Designing a nanobody against an HsdR N-terminal domain protein

The target was a type I restriction enzyme HsdR N-terminal domain-containing protein from Bacillota, possibly a single domain of it. Its binding site consisted mostly of loops.

Target sequence: NETGDIIDTLSGISLKDTPEERVRQRFIGILQTDYGYAKANIAREVPVQQGSKILLSTDEAEIRADIVVYANKKACLERDQGNILFVVECKKPTVTEGYTQLVSYINNTSAIGGVWTNGEGMYVYKKRNGGEIGLDEILTLPRY

Starting nanobody: EVQLVESGGGLVQAGGSLRLSCVASGISLENNYLAWYRQPPGNERDWVATIYYDMSNEADSVKGRFTVSRDNAKNTLYLQMNSLEPEDTATYYCWDNPNEIWGQGTLVTVSS

Computed backbone of the complex, before any changes:
Amino acid sequence: NETGDIIDTLSGISLKDTPEERVRQRFIGILQTDYGYAKANIAREVPVQQGSKILLSTDEAEIRADIVVYANKKACLERDQGNILFVVECKKPTVTEGYTQLVSYINNTSAIGGVWTNGEGMYVYKKRNGGEIGLDEILTLPRY
Amino acid sequence: EVQLVESGGGLVQAGGSLRLSCVASGISLENNYLAWYRQPPGNERDWVATIYYDMSNEADSVKGRFTVSRDNAKNTLYLQMNSLEPEDTATYYCWDNPNEIWGQGTLVTVSS
Repeated sequence: NETGDIIDTLSGISLKDTPEERVRQRFIGILQTDYGYAKANIAREVPVQQGSKILLSTDEAEIRADIVVYANKKACLERDQGNILFVVECKKPTVTEGYTQLVSYINNTSAIGGVWTNGEGMYVYKKRNGGEIGLDEILTLPRY
Repeated sequence: EVQLVESGGGLVQAGGSLRLSCVASGISLENNYLAWYRQPPGNERDWVATIYYDMSNEADSVKGRFTVSRDNAKNTLYLQMNSLEPEDTATYYCWDNPNEIWGQGTLVTVSS
């Protein structure tokens, strides 16, 4: 309601209204309405950890997954990286990069796949067997 | 009555193979997020492998040796365990996430 603000539908808090945040918030809605993933299982802006260490970018900023869909409510409340269904990478419209970021998030967690979206496109990936680097694209995000 | 029943455990020599089964009754496993866990003697239950639709993941300690699969027609979850090592000794449990139910477990003992 305030100029320059958008409401996080998960927590109800006020966030800065940016193109990327609009993509994130819309996709959180899509996960629930179109794919049936419960709100209680979805988290926003989740730090990615290796063991107990939060991973940092080369400029020392925390590496965060844009959206994480957990297997169940308990895993979501606990931010249990061992119980993730999907991670989602959100980009602002017209951006087409981000595959490497998605691969990194999936490889550092128990996630079995991931989604990349910029609000205009949506690409769904699954983890390759045997621990190989990279992902295989699949046709659609599974419904819950 | 809803239940999960594991089978296929037993005693096997290191380097051997076993195939575990988890048969569901009273519920459908089709497309569910399903997992295998194991509990080594005197230790906590550890995640082993997960399957959701046709996507799967295995713990690093078993990757390349264990394969999870599902047969929807038989309502059965499988764990193929190859190149078994003594540290794989544990009671293996299947878990059906949507219904939040565990099987009773099947014991796997790997001797050297």

Numbering runs sequentially along each chain, without an antibody scheme. The site combined nonpolar target residues, including A71, L85, I112 and P142, with polar ones such as N72, S110, K126 and N129. All structures and effects on binding were computed estimates, presumably reasonable but never measured. Each trial mutated the best nanobody so far, called the template.

1. S28->T changed a CDR1 residue with no stable contact, and S56->W a CDR2 residue that grazed target I112 and N129. The variant was predicted to bind more tightly and became the template. T28 also lacked stable contacts, whereas W56 lay against target N129 and hydrogen-bonded to it. Binder W47, N57 and E58 gained contacts too. The larger side chain at 56 probably helped, although neither mutation was tested alone.

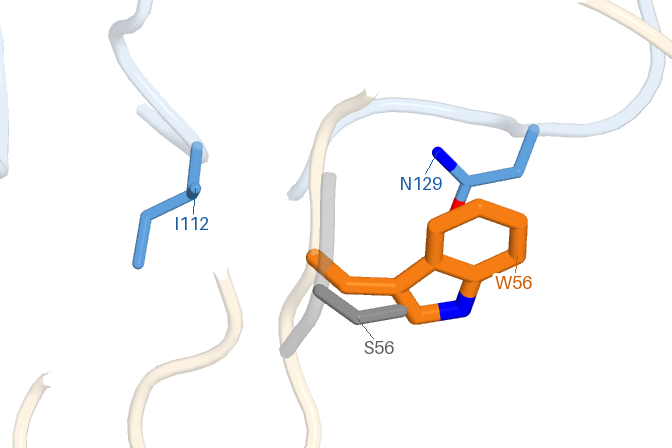
S56->W, with the old side chain gray, the new one orange, and target I112 and N129 blue. In every panel, a dashed line is a polar contact in that particular model; the text follows the consensus of the predictions, so the two can differ.

2. Y33->N replaced a CDR1 ring resting on target A71 and L85, and M55->P a CDR2 side chain against target F86, I112, K126 and P142. For predicted binding, the pair was highly detrimental. No reliable pose emerged. Both mutations removed nonpolar surface, and proline may also have distorted the loop.

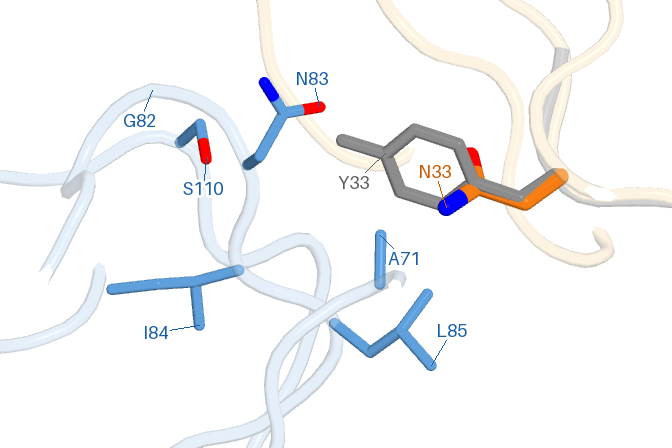
Y33->N, overlaid on the earlier pose, near target A71 and L85.

3. T50->R and Y52->R altered CDR2, where T50 brushed target I112, while Y52 hydrogen-bonded to target Y37 and packed against L85, F86, I112 and P142. The variant was expected to bind far less avidly than the template. It could not be placed with confidence, perhaps because arginine charges are costly to bury against a largely nonpolar patch.

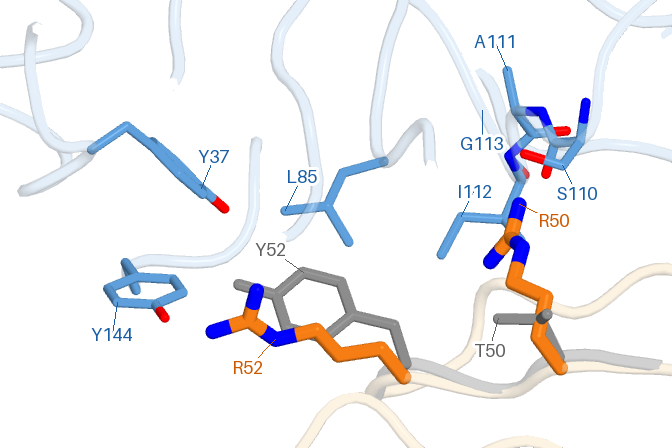
T50->R and Y52->R, overlaid on the earlier pose, near target Y37, L85 and I112.

4. T50->V exchanged a hydroxyl for a methyl group at the light contact with target I112. Taken alone, it was predicted to tighten binding, and it entered the template. V50 only skimmed target G82, S110 and I112, but binder W47 and N57 settled against G82 and S110 respectively, while binder K63 left target G131. These small shifts offered no clear explanation.

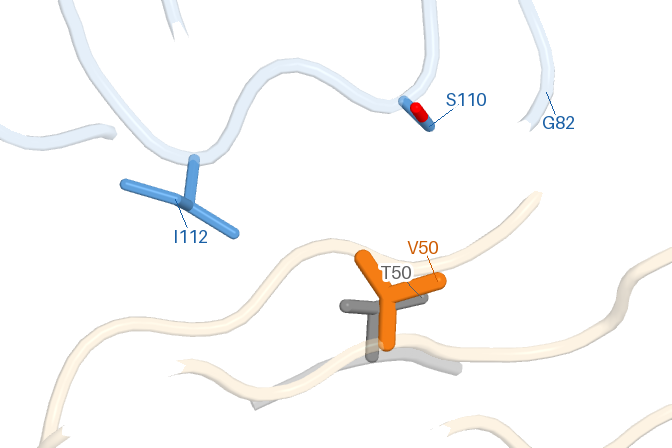
T50->V beside target G82, S110 and I112.

5. N57->L removed a CDR2 amide bonded to the target backbone at T109, S110 and A111. N97->Q lengthened a CDR3 amide bonded to target N72 and the backbone of A71. The computed effect on binding was severely detrimental, and the pose became uncertain. Leucine's side chain cannot form hydrogen bonds and glutamine may have overreached, so either could have been responsible.

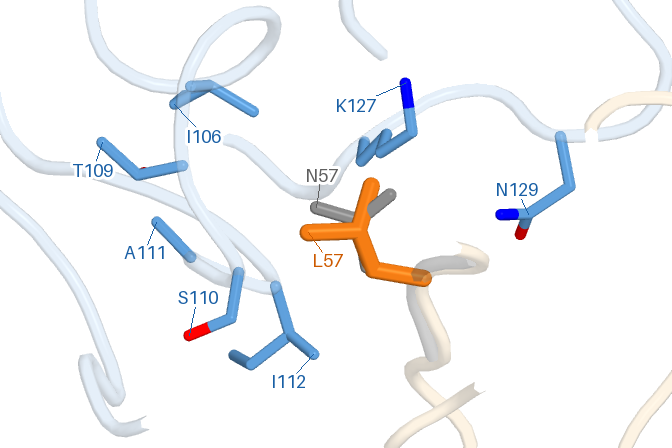
N57->L, overlaid on the earlier pose, near target T109, S110 and A111.

6. Y33->R replaced the ring on target A71 and L85, and E58->L removed a CDR2 hydrogen-bond partner of target N129. The variant was expected to bind much less avidly. No dependable pose was found, plausibly because a charge now faced nonpolar residues while a hydrocarbon faced an amide.

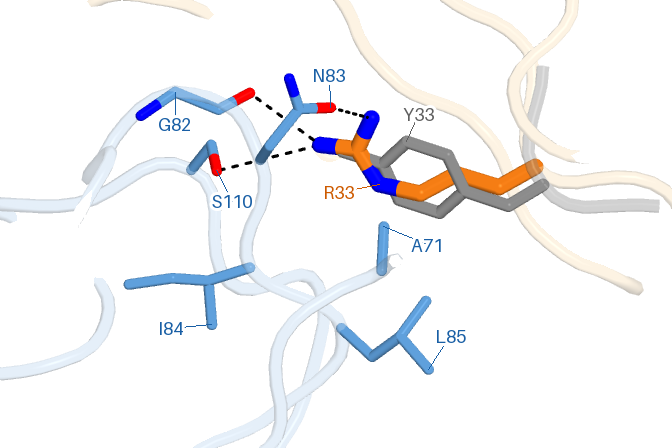
Y33->R near target A71, N83 and L85.

7. V50->S put a small polar residue where valine had skimmed target G82, S110 and I112. Alone, it was predicted to leave binding about as tight, and the template kept valine. S50 grazed only I112, binder W47 left target G82, and binder K63 returned to target G131. Since serine matched valine, hydrophobicity alone seemed unlikely to explain trial 4.

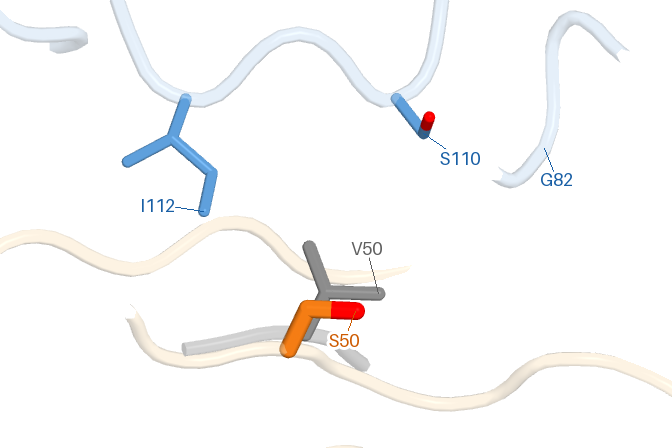
V50->S beside target G82, S110 and I112.

8. V50->L enlarged the residue near target G82, S110 and I112, while N97->Q extended the amide bonded to target A71 and N72. In the prediction, the pair was strongly detrimental to binding. L50 kept the same light contacts, but Q97 abandoned its partners for target Y144, and binder D54 gained a salt bridge to target K126. Loss of the short amide's geometry was the likelier cause, though it was not isolated.

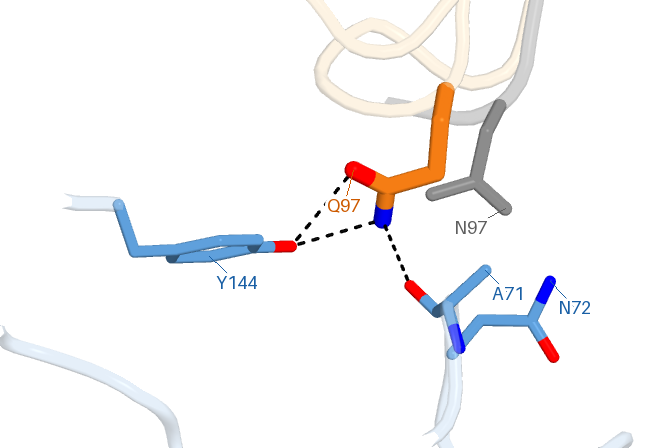
N97->Q with target A71, N72 and Y144.

9. Y33->M replaced the ring on target A71 and L85, and M55->I changed the residue against target I112, K126 and P142. The variant was expected to bind far less avidly, and it had no trustworthy pose. Both replacements were hydrophobic, suggesting that shape mattered at one or both positions.

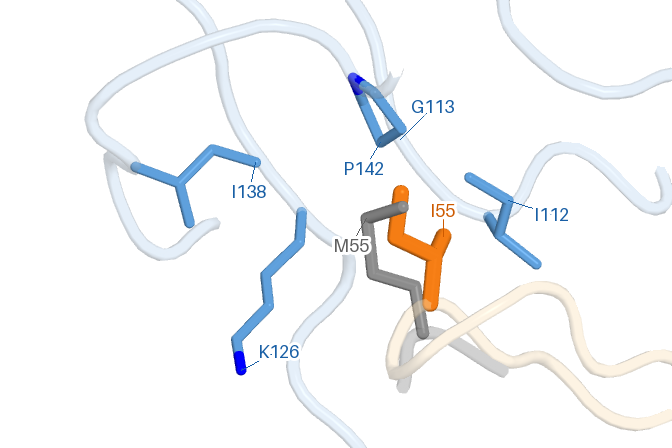
M55->I, overlaid on the earlier pose, near target I112, K126 and P142.

10. V50->Q lengthened the residue skimming target G82, S110 and I112, and N97->L removed the amide bonded to target A71 and N72. Together they were predicted to weaken binding greatly. The complex could not be modelled reliably. Lost hydrogen bonds at 97 were a plausible cause, but glutamine at 50 may have contributed.

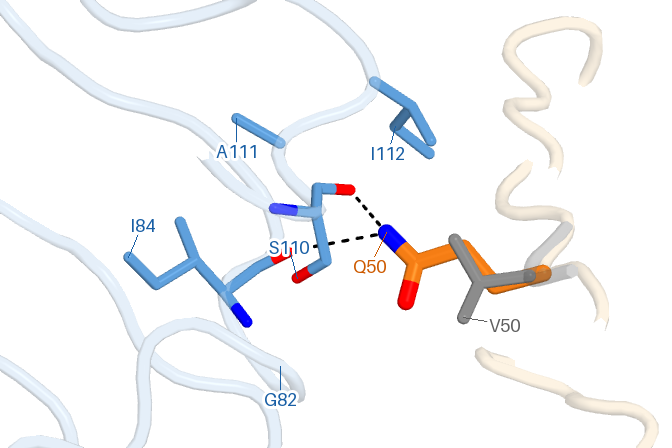
V50->Q near target G82, S110 and I112.

11. M55->Y introduced a ring where methionine met target I112, K126 and P142. As far as predicted binding went, it was roughly neutral, and M55 stayed. Y55 kept those contacts, reached target F86 and V124, and hydrogen-bonded to D136. Binder V50, Y52 and D54 also gained contacts, but W56 lost its hold on target N129, which may have cancelled the gains.

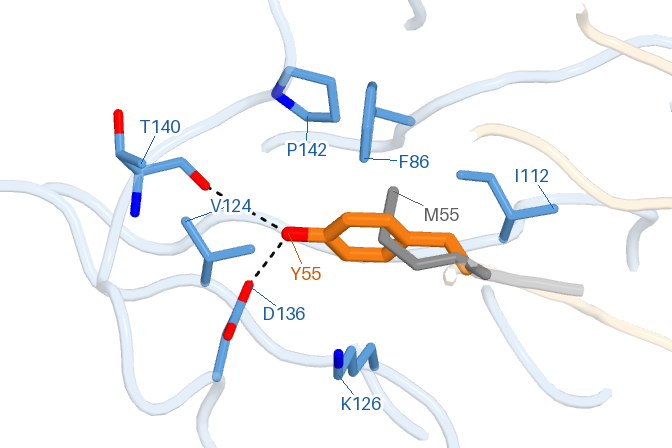
M55->Y among target F86, I112, V124, K126, D136 and P142.

12. Y33->L replaced the ring on target A71 and L85, and Y53->K a CDR2 ring that lay on target P142 and bonded to the R143 backbone. The variant was expected to bind much less avidly. No convincing pose remained. Aromatic packing was probably missed, and lysine may have been repelled by target R143.

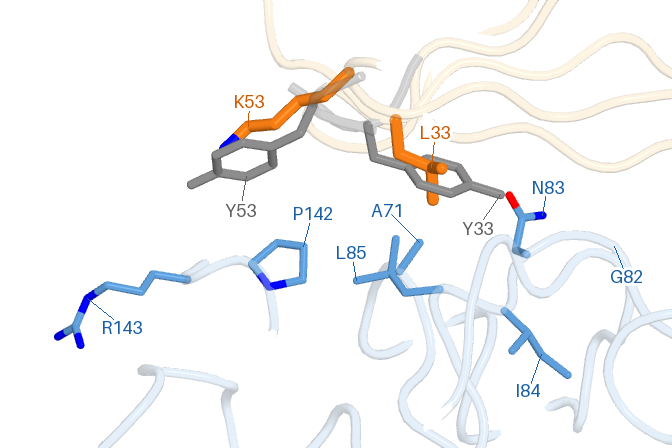
Y33->L and Y53->K with target A71, L85, P142 and R143.

13. Y33->V shortened the residue spanning target A71 and L85. Taken alone, it was predicted to loosen binding. V33 reached only L85, and new contacts by binder Y52 and D54 did not compensate. Valine was apparently too small to cover the patch.

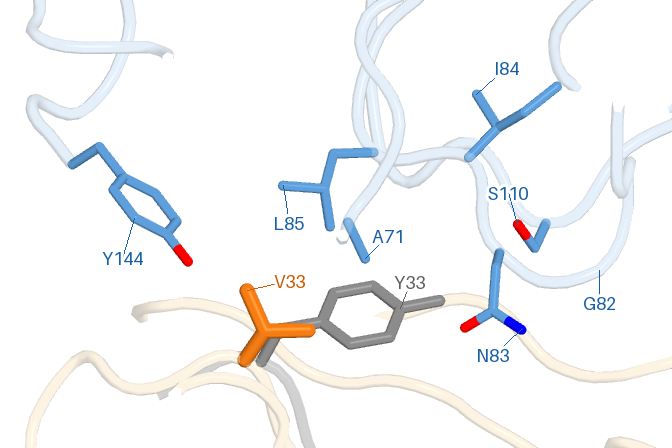
Y33->V near target A71 and L85.

14. Y33->F removed the hydroxyl from the ring on target A71 and L85, and V50->H put a polar ring where valine had brushed target G82, S110 and I112. The pair was beneficial for computed binding and was carried forward. F33 preserved the packing, while H50 pressed against target S110 and hydrogen-bonded to its backbone. Binder D54 formed a salt bridge with target K126, binder K63 regained target G131, and binder W47 left target G82. Histidine's new bond was a plausible source of the gain, although the mutations were not separated.

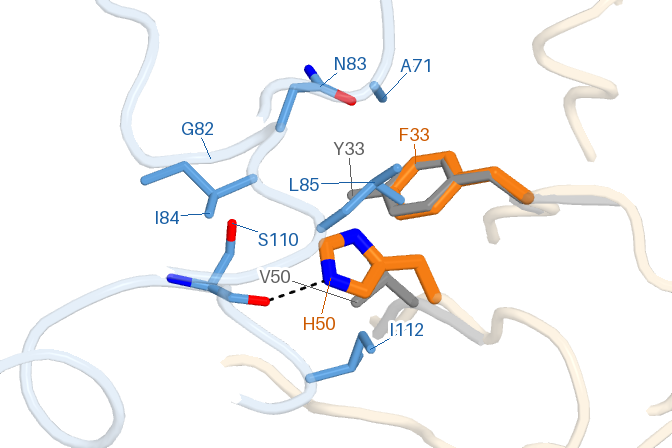
Y33->F and V50->H with target A71, L85, S110 and I112.

15. F33->L replaced the ring on target A71 and L85, and Y53->F trimmed the tyrosine touching target P142 and the R143 backbone. The variant was expected to bind far less avidly. Both residues kept their packing partners, and binder H50 gained a bond to the target I84 backbone. However, the R143 bond disappeared, and binder N97 no longer packed against A71. The missing hydroxyl at 53, the missing ring at 33, or both probably mattered.

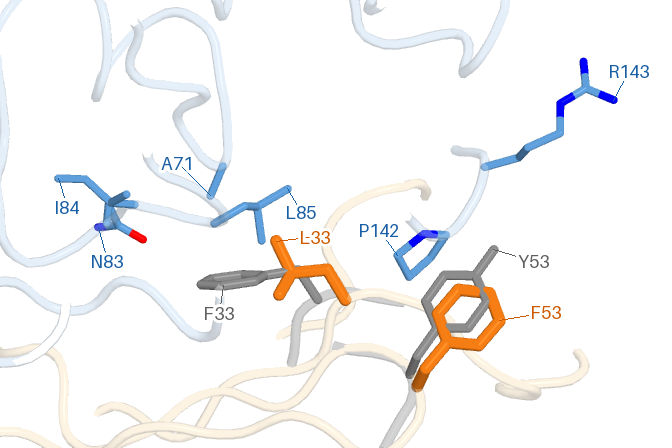
F33->L and Y53->F with target A71, L85, P142 and R143.

16. M55->F enlarged the residue against target I112, K126 and P142, and N97->W the one bonded to target A71 and N72. The variant was predicted to bind much less tightly. It adopted a different pose, with F55 on A71 and N72 and W97 in the target's nonpolar patch around L85, I112 and P142. The bulky tryptophan may have competed for that patch and displaced CDR2.

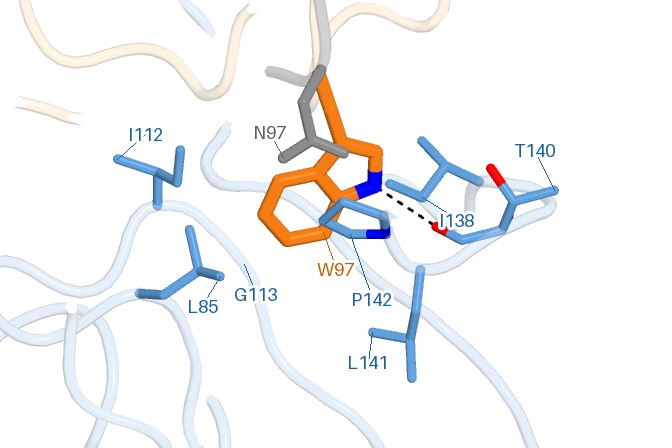
N97->W, with the old binder overlaid on the new pose, near target L85, I112, I138 and P142.

17. F33->I replaced the ring on target A71 and L85, and M55->L branched the side chain against target I112, K126 and P142. For modelled binding, the pair was detrimental. Both kept their partners and L55 added target F86, but binder D54 lost its salt bridge. The contacts explained this only partly, and a poorer fit of the branched side chains was possible.

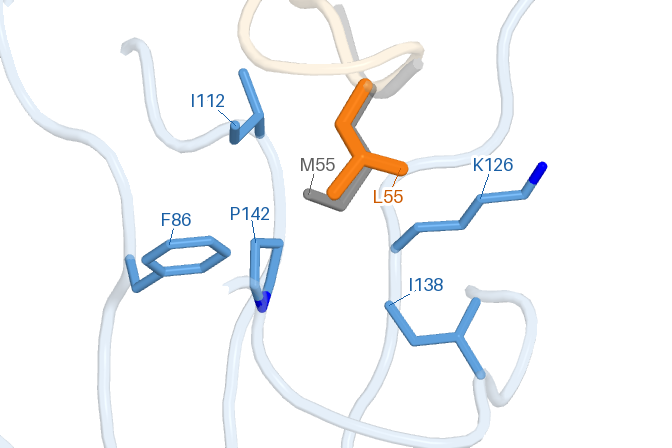
M55->L among target F86, I112, K126 and P142.

The best design came from trial 14 and carried S28->T, Y33->F, T50->H and S56->W. It had a confidently modelled interface and was predicted to bind far better than the starting nanobody.

Final sequence: EVQLVESGGGLVQAGGSLRLSCVASGITLENNFLAWYRQPPGNERDWVAHIYYDMWNEADSVKGRFTVSRDNAKNTLYLQMNSLEPEDTATYYCWDNPNEIWGQGTLVTVSS

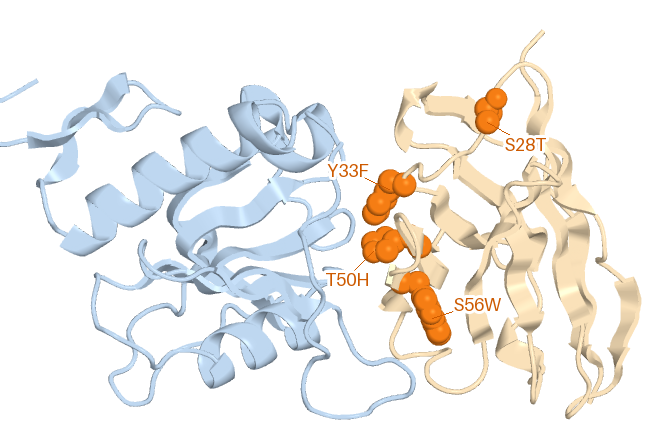
The final complex, with the target pale blue, the binder pale orange, and side chains differing from the start as orange spheres.

The predictions favored an interface carried by CDR2, with binder Y52, Y53 and M55 covering target L85, I112 and P142 and both tyrosines adding hydrogen bonds. Tyrosine was also tolerated at 55. Around this core, they favored binder H50 and N57 bonding to the target backbone, W56 and E58 engaging target N129, and acidic D54 facing target K126. Beside target A71, they preferred an aromatic ring at binder position 33 and the short amide of N97. The changes to avoid, mostly inferred from paired mutations, were nonaromatic residues at 33, positive charges at 50, 52 or 53, proline or branched side chains at 55, and loss of the hydrogen-bonding groups at 53, 57 and 97.